# Side-chain changes in an antibody Fv against eukaryotic translation initiation factor 1

The target is eukaryotic translation initiation factor 1: MSAIQNLQTFDPFADATKGDDRLPAGTEDYIHIRIQQRNGRKTLTTVQGIADDYDKKKLVKAFKKKFACNGTVIEHPEYGEVIQLQGDQRKNICQFLTDIELAKEEQLKVHGF

The starting Fv, with heavy (H:) and light (L:) chains each numbered sequentially: VH: QVQLQESGPGLVKPSETLSLTCTVSGFSISFSSWHWVRQAPGKGLEWLGVILFGGVTKYNTPFTSRLTISVDTSKNQFSLKLSSVTAADTAVYYCARLKYSGGDHWGQGTLVTVSS VL: EIVLTQSPDFQSVTPKEKVTITCRASQSVSNYLHWYQQKPDQSPKLLIKHATTLESGIPSRFSGSGSGTDFTLTINSLEAEDAATYYCQQLYNFPYTFGQGTKLEIK

Backbone model:
């Protein structure tokens, strides 16, 4: 089952680094924040790895209101629920997640480009 | 400018429920986490719990069976209920916005006396 | 639960002297440790965030050091207005916890 409807042309996980070299001993899994630029000027931001006890649909609603952007929750076969936002929201997401104490800054892995 | 103010009865009878409300102004309650802290007379600060985004709550261990923290977004308020109180629950109760990134905000505190 | 132990519990201090207060965590809290000042009948006031960073508007005579489990608050030239109770707080893991407090008095 493909849960990535808006990502068929662009896979935001294509440049993701899988691996044990980003998960040192004694650390939890990171929250991964990635951007993907499509042809032209549109940028998408994805957020992967938010703990299951948080309602991602409520998070997307808050992101859309706070950042004045579009967004949705998509299902990824490997990563589960992934938040997708229009634009480059990397800084906004990091600030919001730390402000609401969902994540520490060191738990946020921001991927370039 | 973010401001927090506690309100509620200052006197509660033993075995009853202590109920307080914190009114938040200058900031939307939906975009932060909100804490309760208390201080018994002559004693130190005691963290009670937090309500996080989406209604997720975390309580300090001694209070897990007695404490409820809730939010009312329409009034921009969050609340504390502490059941089955005793004289040991007499304290000044603070509502607070505590962030590990800094920039804390505290209410002025309200004394709640449990008379026994 | 992460226990924070402050030392000393109480100290009587002459103005202009240097004051050192310690906070020891029962396990690592990285740098997620704050220092608060509380004067009588007032709410706590944040002095130091992230173990070492001075909060905006706090006098430069206050400083913080340490990481992991051992932390220190320093007041380099005590002023009369610094008579207060000081608390450390960890914000690393829930439940958040405070140290038991250190009361400073002026001789």
């Amino acid at each position: 089952m493909s849960a990535i409807q808006n990502l068929q042309t662009f896979d935001p996980f294509a440049d993701a680094t899988k691996g044990d070299d980003r998960l040192p001993a004694g650390t939890e899994d990171y929250i991964h924040i990635r951007i993907q630029q499509r042809n032209g000027r549109k940028t998408l931001t994805t957020v992967q790895g938010i703990a299951d006890d948080y309602d991602k649909k409520k998070l997307v609603k808050a992101f859309k209101k706070k950042f004045a952007c579009n967004g949705t929750v998509i299902e990824h076969p490997e990563y589960g629920e992934v938040i997708q936002l229009q634009g480059d929201q990397r800084k906004n997401i990091c600030q919001f997640l730390t402000d609401i104490e969902l994540a520490k800054e060191e738990q946020l892995k921001v991927h370039g480009f | 400018q973010v401001q927090l103010q506690e309100s509620g009865p200052g006197l509660v009878k033993p075995s009853e429920t202590l109920s307080l409300t914190c009114t938040v102004s200058g900031f939307s309650i939906s975009f932060s986490s909100w804490h309760w802290v208390r201080q018994a007379p002559g004693k130190g600060l005691e963290w009670l719990g937090v309500i996080l985004f989406g209604g997720v709550t975390k309580y300090n261990t001694p209070f897990t069976s007695r404490l409820t923290i809730s939010v009312d977004t329409s009034k921009n308020q969050f609340s504390l209920k502490l059941s089955s109180v005793t004289a040991a629950d007499t304290a000044v109760y603070y509502c607070a916005r505590l962030k590990y990134s800094g920039g804390d905000h505290w209410g002025q505190g309200t004394l709640v006396t449990v008379s026994s | 639960e992460i226990v924070l132990t402050q030392s000393p519990d109480f100290q009587s201090v002459t103005p202009k002297e240097k004051v050192t207060i310690t906070c020891r965590a029962s396990q690592s809290v990285s740098n997620y440790l704050h220092w608060y000042q509380q004067k009588p009948d007032q709410s706590p006031k944040l002095l130091i965030k992230h173990a070492t960073t001075l909060e905006s508007g706090i006098p430069s005579r206050f400083s913080g050091s340490g990481s992991g489990t051992d932390f220190t608050l320093t007041i380099n030239s005590l002023e009369a207005e610094d008579a207060a109770t000081y608390y450390c707080q960890q914000l690393y893991n829930f439940p958040y916890t405070f140290g038991q407090g250190t009361k400073l008095e002026i001789k």

Every structure and every effect on binding described here is computed rather than measured.

## H:F31->K and H:S32->Q

If these changes were made, binding would probably be compromised. In the starting design, H:F31 in CDR-H1 rests against target A62 and F96, while H:S32 grazes target D99 and I100. The candidate cannot be placed reliably on the target, so its contacts are unknown. Losing a ring from a nonpolar patch or crowding the neighboring position could be responsible.

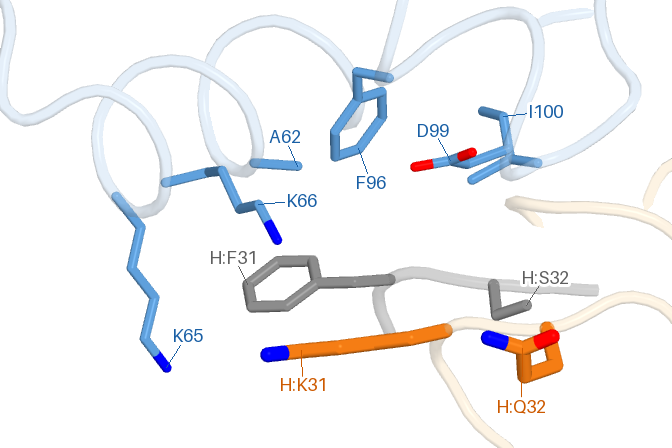
H:F31->K and H:S32->Q, with old side chains in gray, new ones in orange and target residues, including A62, F96 and I100, in blue. These views use one predicted model apiece and draw its polar contacts as dashes; only those that persist from model to model count as bonds in the text.

## H:L52->R and H:K58->Y

Taken as a pair, these changes are predicted to disfavor binding. H:L52 lies at the edge of target Y54, I100 and E101, and H:K58 just reaches target D53. No dependable structure of the complex emerges. Arginine may suit the partly nonpolar surroundings poorly, and tyrosine removes a positive charge near an aspartate.

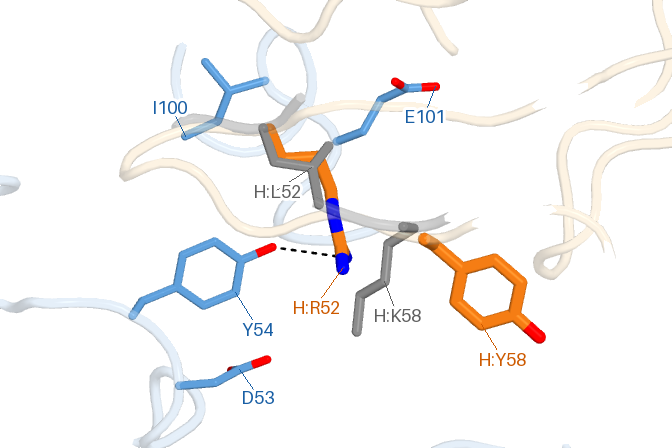
H:L52->R and H:K58->Y beside target D53, Y54, I100 and E101.

## H:F31->E and H:L98->K

Predicted engagement of the target persists essentially unchanged. Glutamate gives up the ring's contacts with target A62 and F96 and only brushes I100. Lysine, like the leucine it replaces, is marginally in contact with target E101, which loses its hydrogen bond to L:Y96. The contacts do not explain why these losses are tolerated. The starting sequence remains the working design.

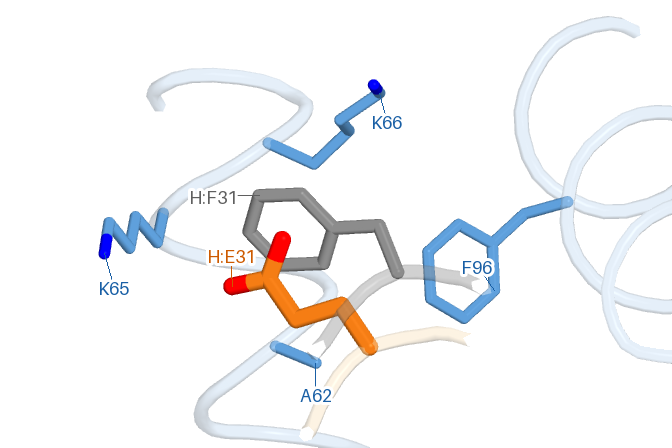
H:F31->E with target A62, K65, K66 and F96.

## H:F53->Y and H:V56->H

With these two changes, binding would probably be severely compromised. In CDR-H2, H:F53 lies against target K58, L59, A62 and I100, and H:V56 against target Y54. The candidate's placement is uncertain, but both changes add polar atoms to largely nonpolar contacts, where shedding water may be costly.

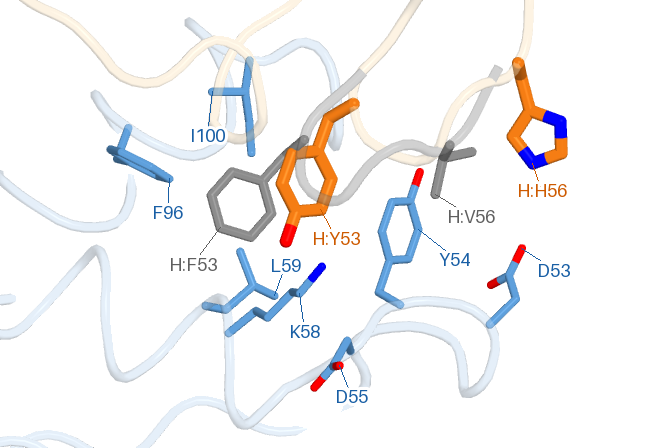
H:F53->Y and H:V56->H among target Y54, K58, L59 and I100.

## H:V56->R and L:Y32->Q

Taken together, these changes are predicted to disfavor binding strongly. They remove the valine beside target Y54 and the CDR-L1 ring lying along target K104 and E106. The new contacts cannot be assigned with confidence. Flexible polar side chains may replace that packing poorly, though the two effects cannot be separated.

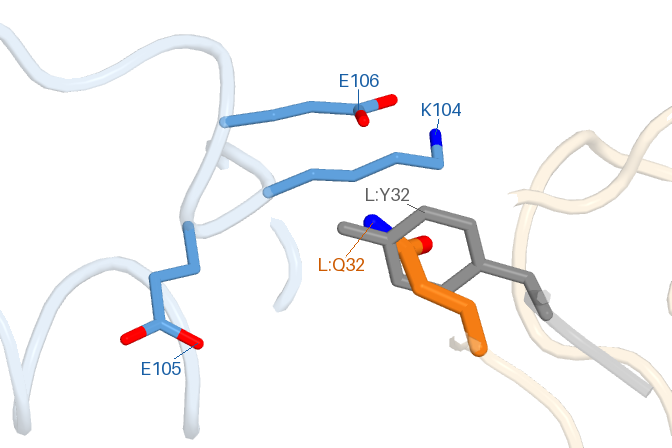
L:Y32->Q next to target K104, E105 and E106.

## H:F53->P and L:Y92->N

Modelled engagement of the target intensifies, and this candidate becomes the working design. Proline retains only target I100 from the phenylalanine's partners. Nearby, H:S33 now meets target I100, H:L52 meets target L102, and H:G54 forms a main-chain hydrogen bond with target D55. L:N92 keeps the backbone hydrogen bond to target K104 and also bonds to it through its side chain.

In exchange, H:S33 loses its hydrogen bond to target E101, and H:Y100 leaves target E101 and K104. A compact, rigid proline may seat the loop better, but the asparagine could equally account for the gain.

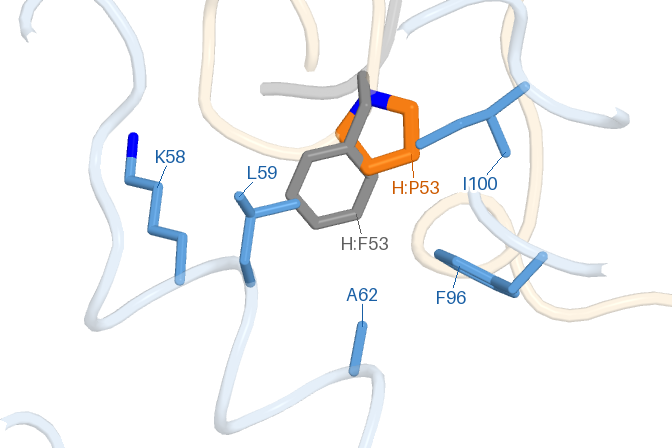
H:F53->P with target K58, L59, A62, F96 and I100.

## H:S33->T and H:Y100->F

If this pair were introduced, binding would probably suffer. Threonine preserves the contact with target I100. The CDR-H3 ring, without its hydroxyl, moves from target T98 and E105 to E101 and K104, and its backbone bonds to E101. H:K58 gains a salt bridge to target D53, but H:V56 parts from that aspartate, H:F31 leaves target A62, and the H:G54 bond to target D55 disappears. Small chemical changes thus seem able to rearrange much of the interface.

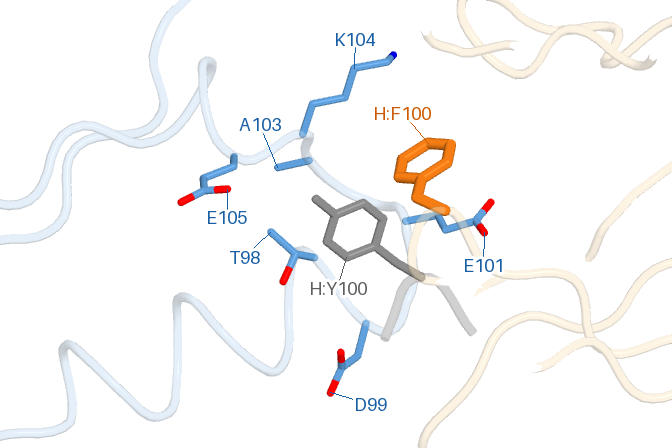
H:Y100->F among target T98, E101, K104 and E105.

## H:Y100->F and H:S101->P

In combination, these changes are expected to disfavor binding. This time phenylalanine finds no stable partner. H:S101 hydrogen-bonds to target D99 through both backbone and side chain, whereas proline, with neither an amide hydrogen nor a hydroxyl, merely leans against it. H:K99 gains contact with target E101 and H:S33 loses target I100. The missing hydrogen bonds and disengaged ring plausibly explain the decline.

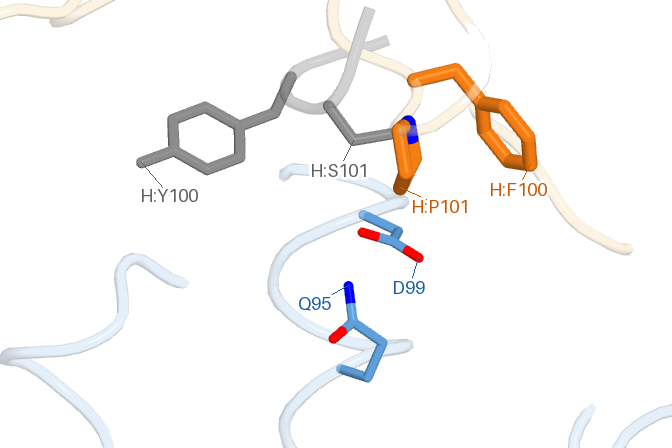
H:Y100->F and H:S101->P near target Q95 and D99, with the old binder superimposed on the new pose.

## H:S32->A and H:V56->Y

Computed engagement of the target strengthens, and both changes are carried forward. Alanine skims target I100 as serine does. Tyrosine keeps the valine's partners, target D53 and Y54, and may cover them better with its broad ring.

Elsewhere, H:P53 gains target F96, while H:Y100 reaches target E101 and hydrogen-bonds to the backbone of A103. H:F31 loses target A62, H:L52 loses target Y54, and H:G54 releases target D55, so that main-chain bond appears dispensable.

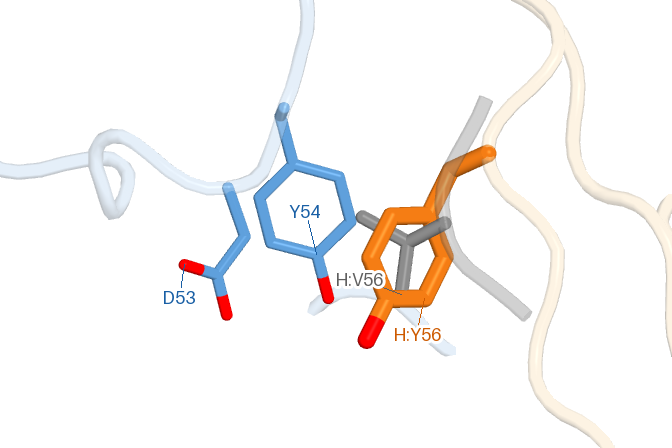
H:V56->Y beside target D53 and Y54.

## H:L98->K and L:L91->N

If both leucines were replaced in this way, binding would probably be greatly improved, so the pair joins the working design. The direct contacts are faint and do not explain so large an effect. H:K98 borders target D99 as well as E101, and L:N91 stays at the fringe of target E101 and K104. H:K99 gains packing against target D99, while H:Y100 loses its bond to target A103.

Polar side chains may suit this charged neighborhood better than leucines. H:L98->K gives no net gain when paired with H:F31->E, however, so its own share is uncertain.

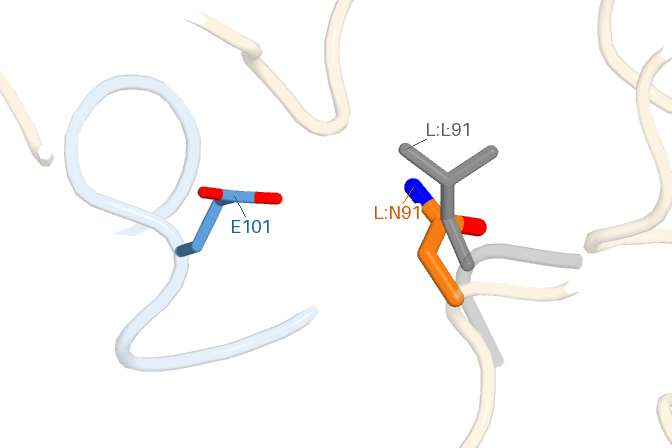
L:L91->N near target E101.

## H:G54->W and H:Y100->W

Taken together, the two tryptophans are predicted to disfavor binding heavily. H:G54 has only glancing contact with target D55, K58 and L59, whereas tryptophan presses against K58, L59 and A62. H:Y100 in the working design shares a main-chain hydrogen bond with target T98 and lies across T98, E101, A103 and K104. Its replacement loses that bond and contacts target T98 and E105.

New contacts from H:S33 to target E101 and from the H:S101 backbone to target D99 evidently do not compensate. Either tryptophan may be too bulky for its loop.

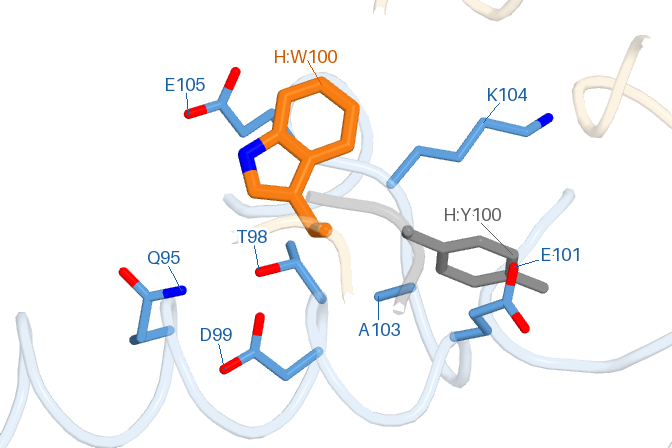
H:Y100->W among target T98, E101, A103, K104 and E105.

## H:Y100->N and L:Y32->Q

Predicted engagement of the target wanes sharply. Both tyrosines touch target K104 in the working design, and L:Y32 also lies against and hydrogen-bonds to target E106. The candidate has no trustworthy bound arrangement. Amides can form hydrogen bonds, but probably cannot replace the flat surfaces of these rings.

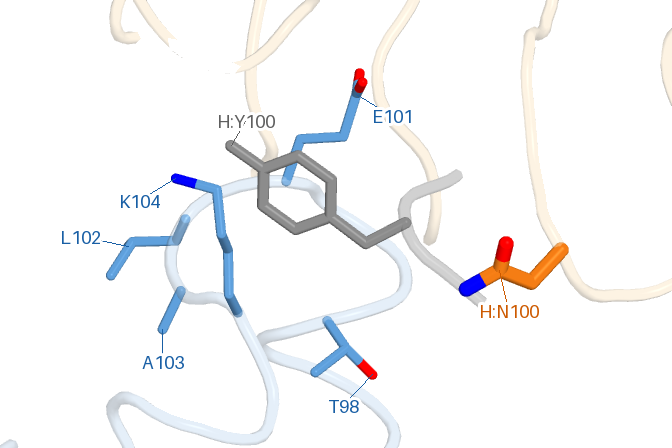
H:Y100->N near target T98, E101, A103 and K104, with the variant superimposed on the earlier design's pose.

## L:L91 site change L:N91->Y, with L:Y96->R

If these changes were made, binding would probably be much the same, and neither is kept. L:Y91 makes no lasting contact, where asparagine lightly touches target E101 and K104. L:R96 exchanges the tyrosine's hydrogen bond and packing with target E101 for a salt bridge, and H:S33 gains packing against the same glutamate. One way of satisfying the carboxylate seems to substitute for another.

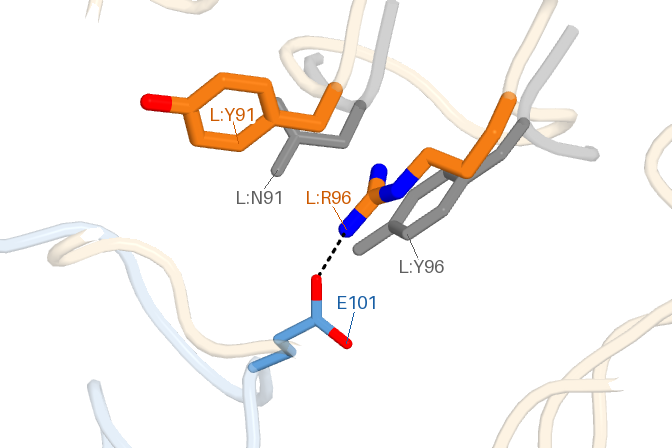
L:Y96->R and L:N91->Y with target E101.

## H:Y100->V and L:Y32->F

As a pair, these changes are expected to disfavor binding markedly. Valine keeps contact with target T98 and E101 but loses A103, K104 and the main-chain bond to T98. Phenylalanine retains target K104 but, lacking a hydroxyl, gives up E106. H:L52 regains target Y54 and H:G54 its bond to target D55, apparently too little to offset the losses.

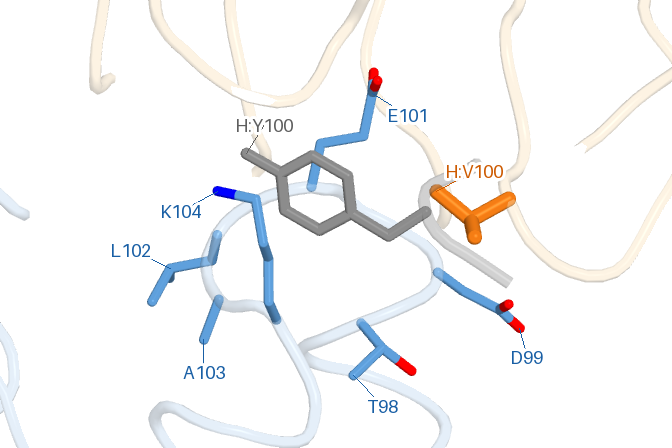
H:Y100->V among target T98, E101, A103 and K104.

## H:S33->K and H:Y100->N

Modelled engagement of the target falls steeply. H:S33 sits against target I100 and hydrogen-bonds to E101, in a space that may be too tight for lysine despite its complementary charge. Asparagine again removes the ring spanning target T98, E101, A103 and K104. Both explanations are tentative, because the candidate's position on the target is unresolved.

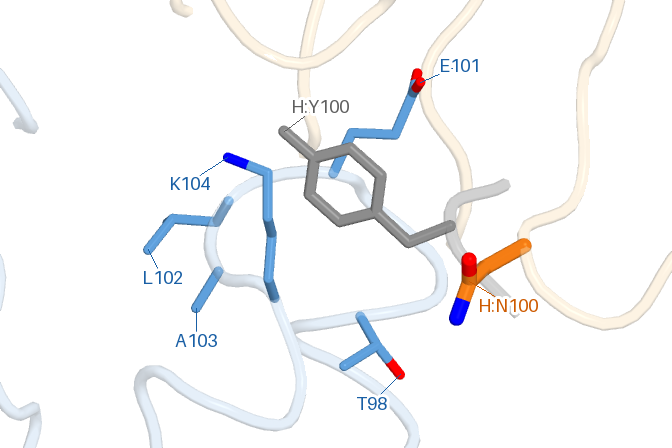
H:Y100->N beside target T98, E101, A103 and K104, with the variant overlaid on the earlier design's pose.

## The resulting design and the target's preferences

The best design carries H:S32->A, H:F53->P, H:V56->Y, H:L98->K, L:L91->N and L:Y92->N. It ranks far above the start in predicted binding, and its interface is modelled with confidence.

Its sequence is: VH: QVQLQESGPGLVKPSETLSLTCTVSGFSISFASWHWVRQAPGKGLEWLGVILPGGYTKYNTPFTSRLTISVDTSKNQFSLKLSSVTAADTAVYYCARKKYSGGDHWGQGTLVTVSS VL: EIVLTQSPDFQSVTPKEKVTITCRASQSVSNYLHWYQQKPDQSPKLLIKHATTLESGIPSRFSGSGSGTDFTLTINSLEAEDAATYYCQQNNNFPYTFGQGTKLEIK

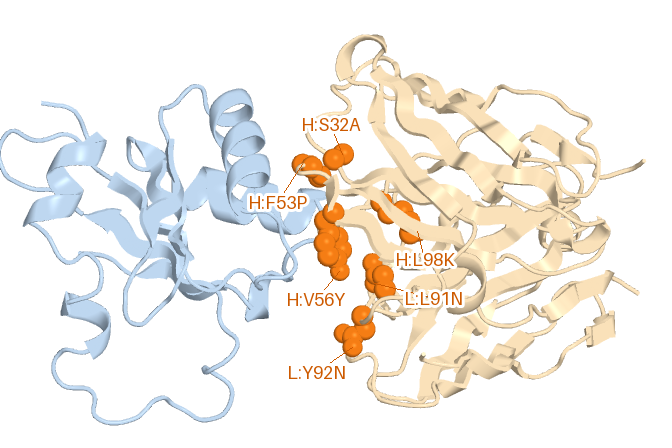
The whole final complex, with the target in pale blue, the binder in pale orange and side chains that differ from the start as orange spheres.

The predictions favor polar partners for the target's acidic residues. H:S33, H:H35 and L:Y96 hydrogen-bond to target E101, while H:K99 and H:S101 engage target D99. At the margin, H:K98 and L:N91 together are preferred to two leucines.

Around target F96, I100 and L102, they favor nonpolar packing from H:F31, H:L52 and a compact H:P53, with H:Y56 covering target D53 and Y54. Around target K104, they favor tyrosines at H:100 and L:32, supported by the backbone hydrogen bond of L:N92. Every candidate that replaces either tyrosine fares worse.

The predictions also argue against long side chains at H:32 and H:33, arginine at H:52 or H:56, tryptophan at H:54 and proline at H:101. Because all changes come in pairs, each preference at a single position remains an inference.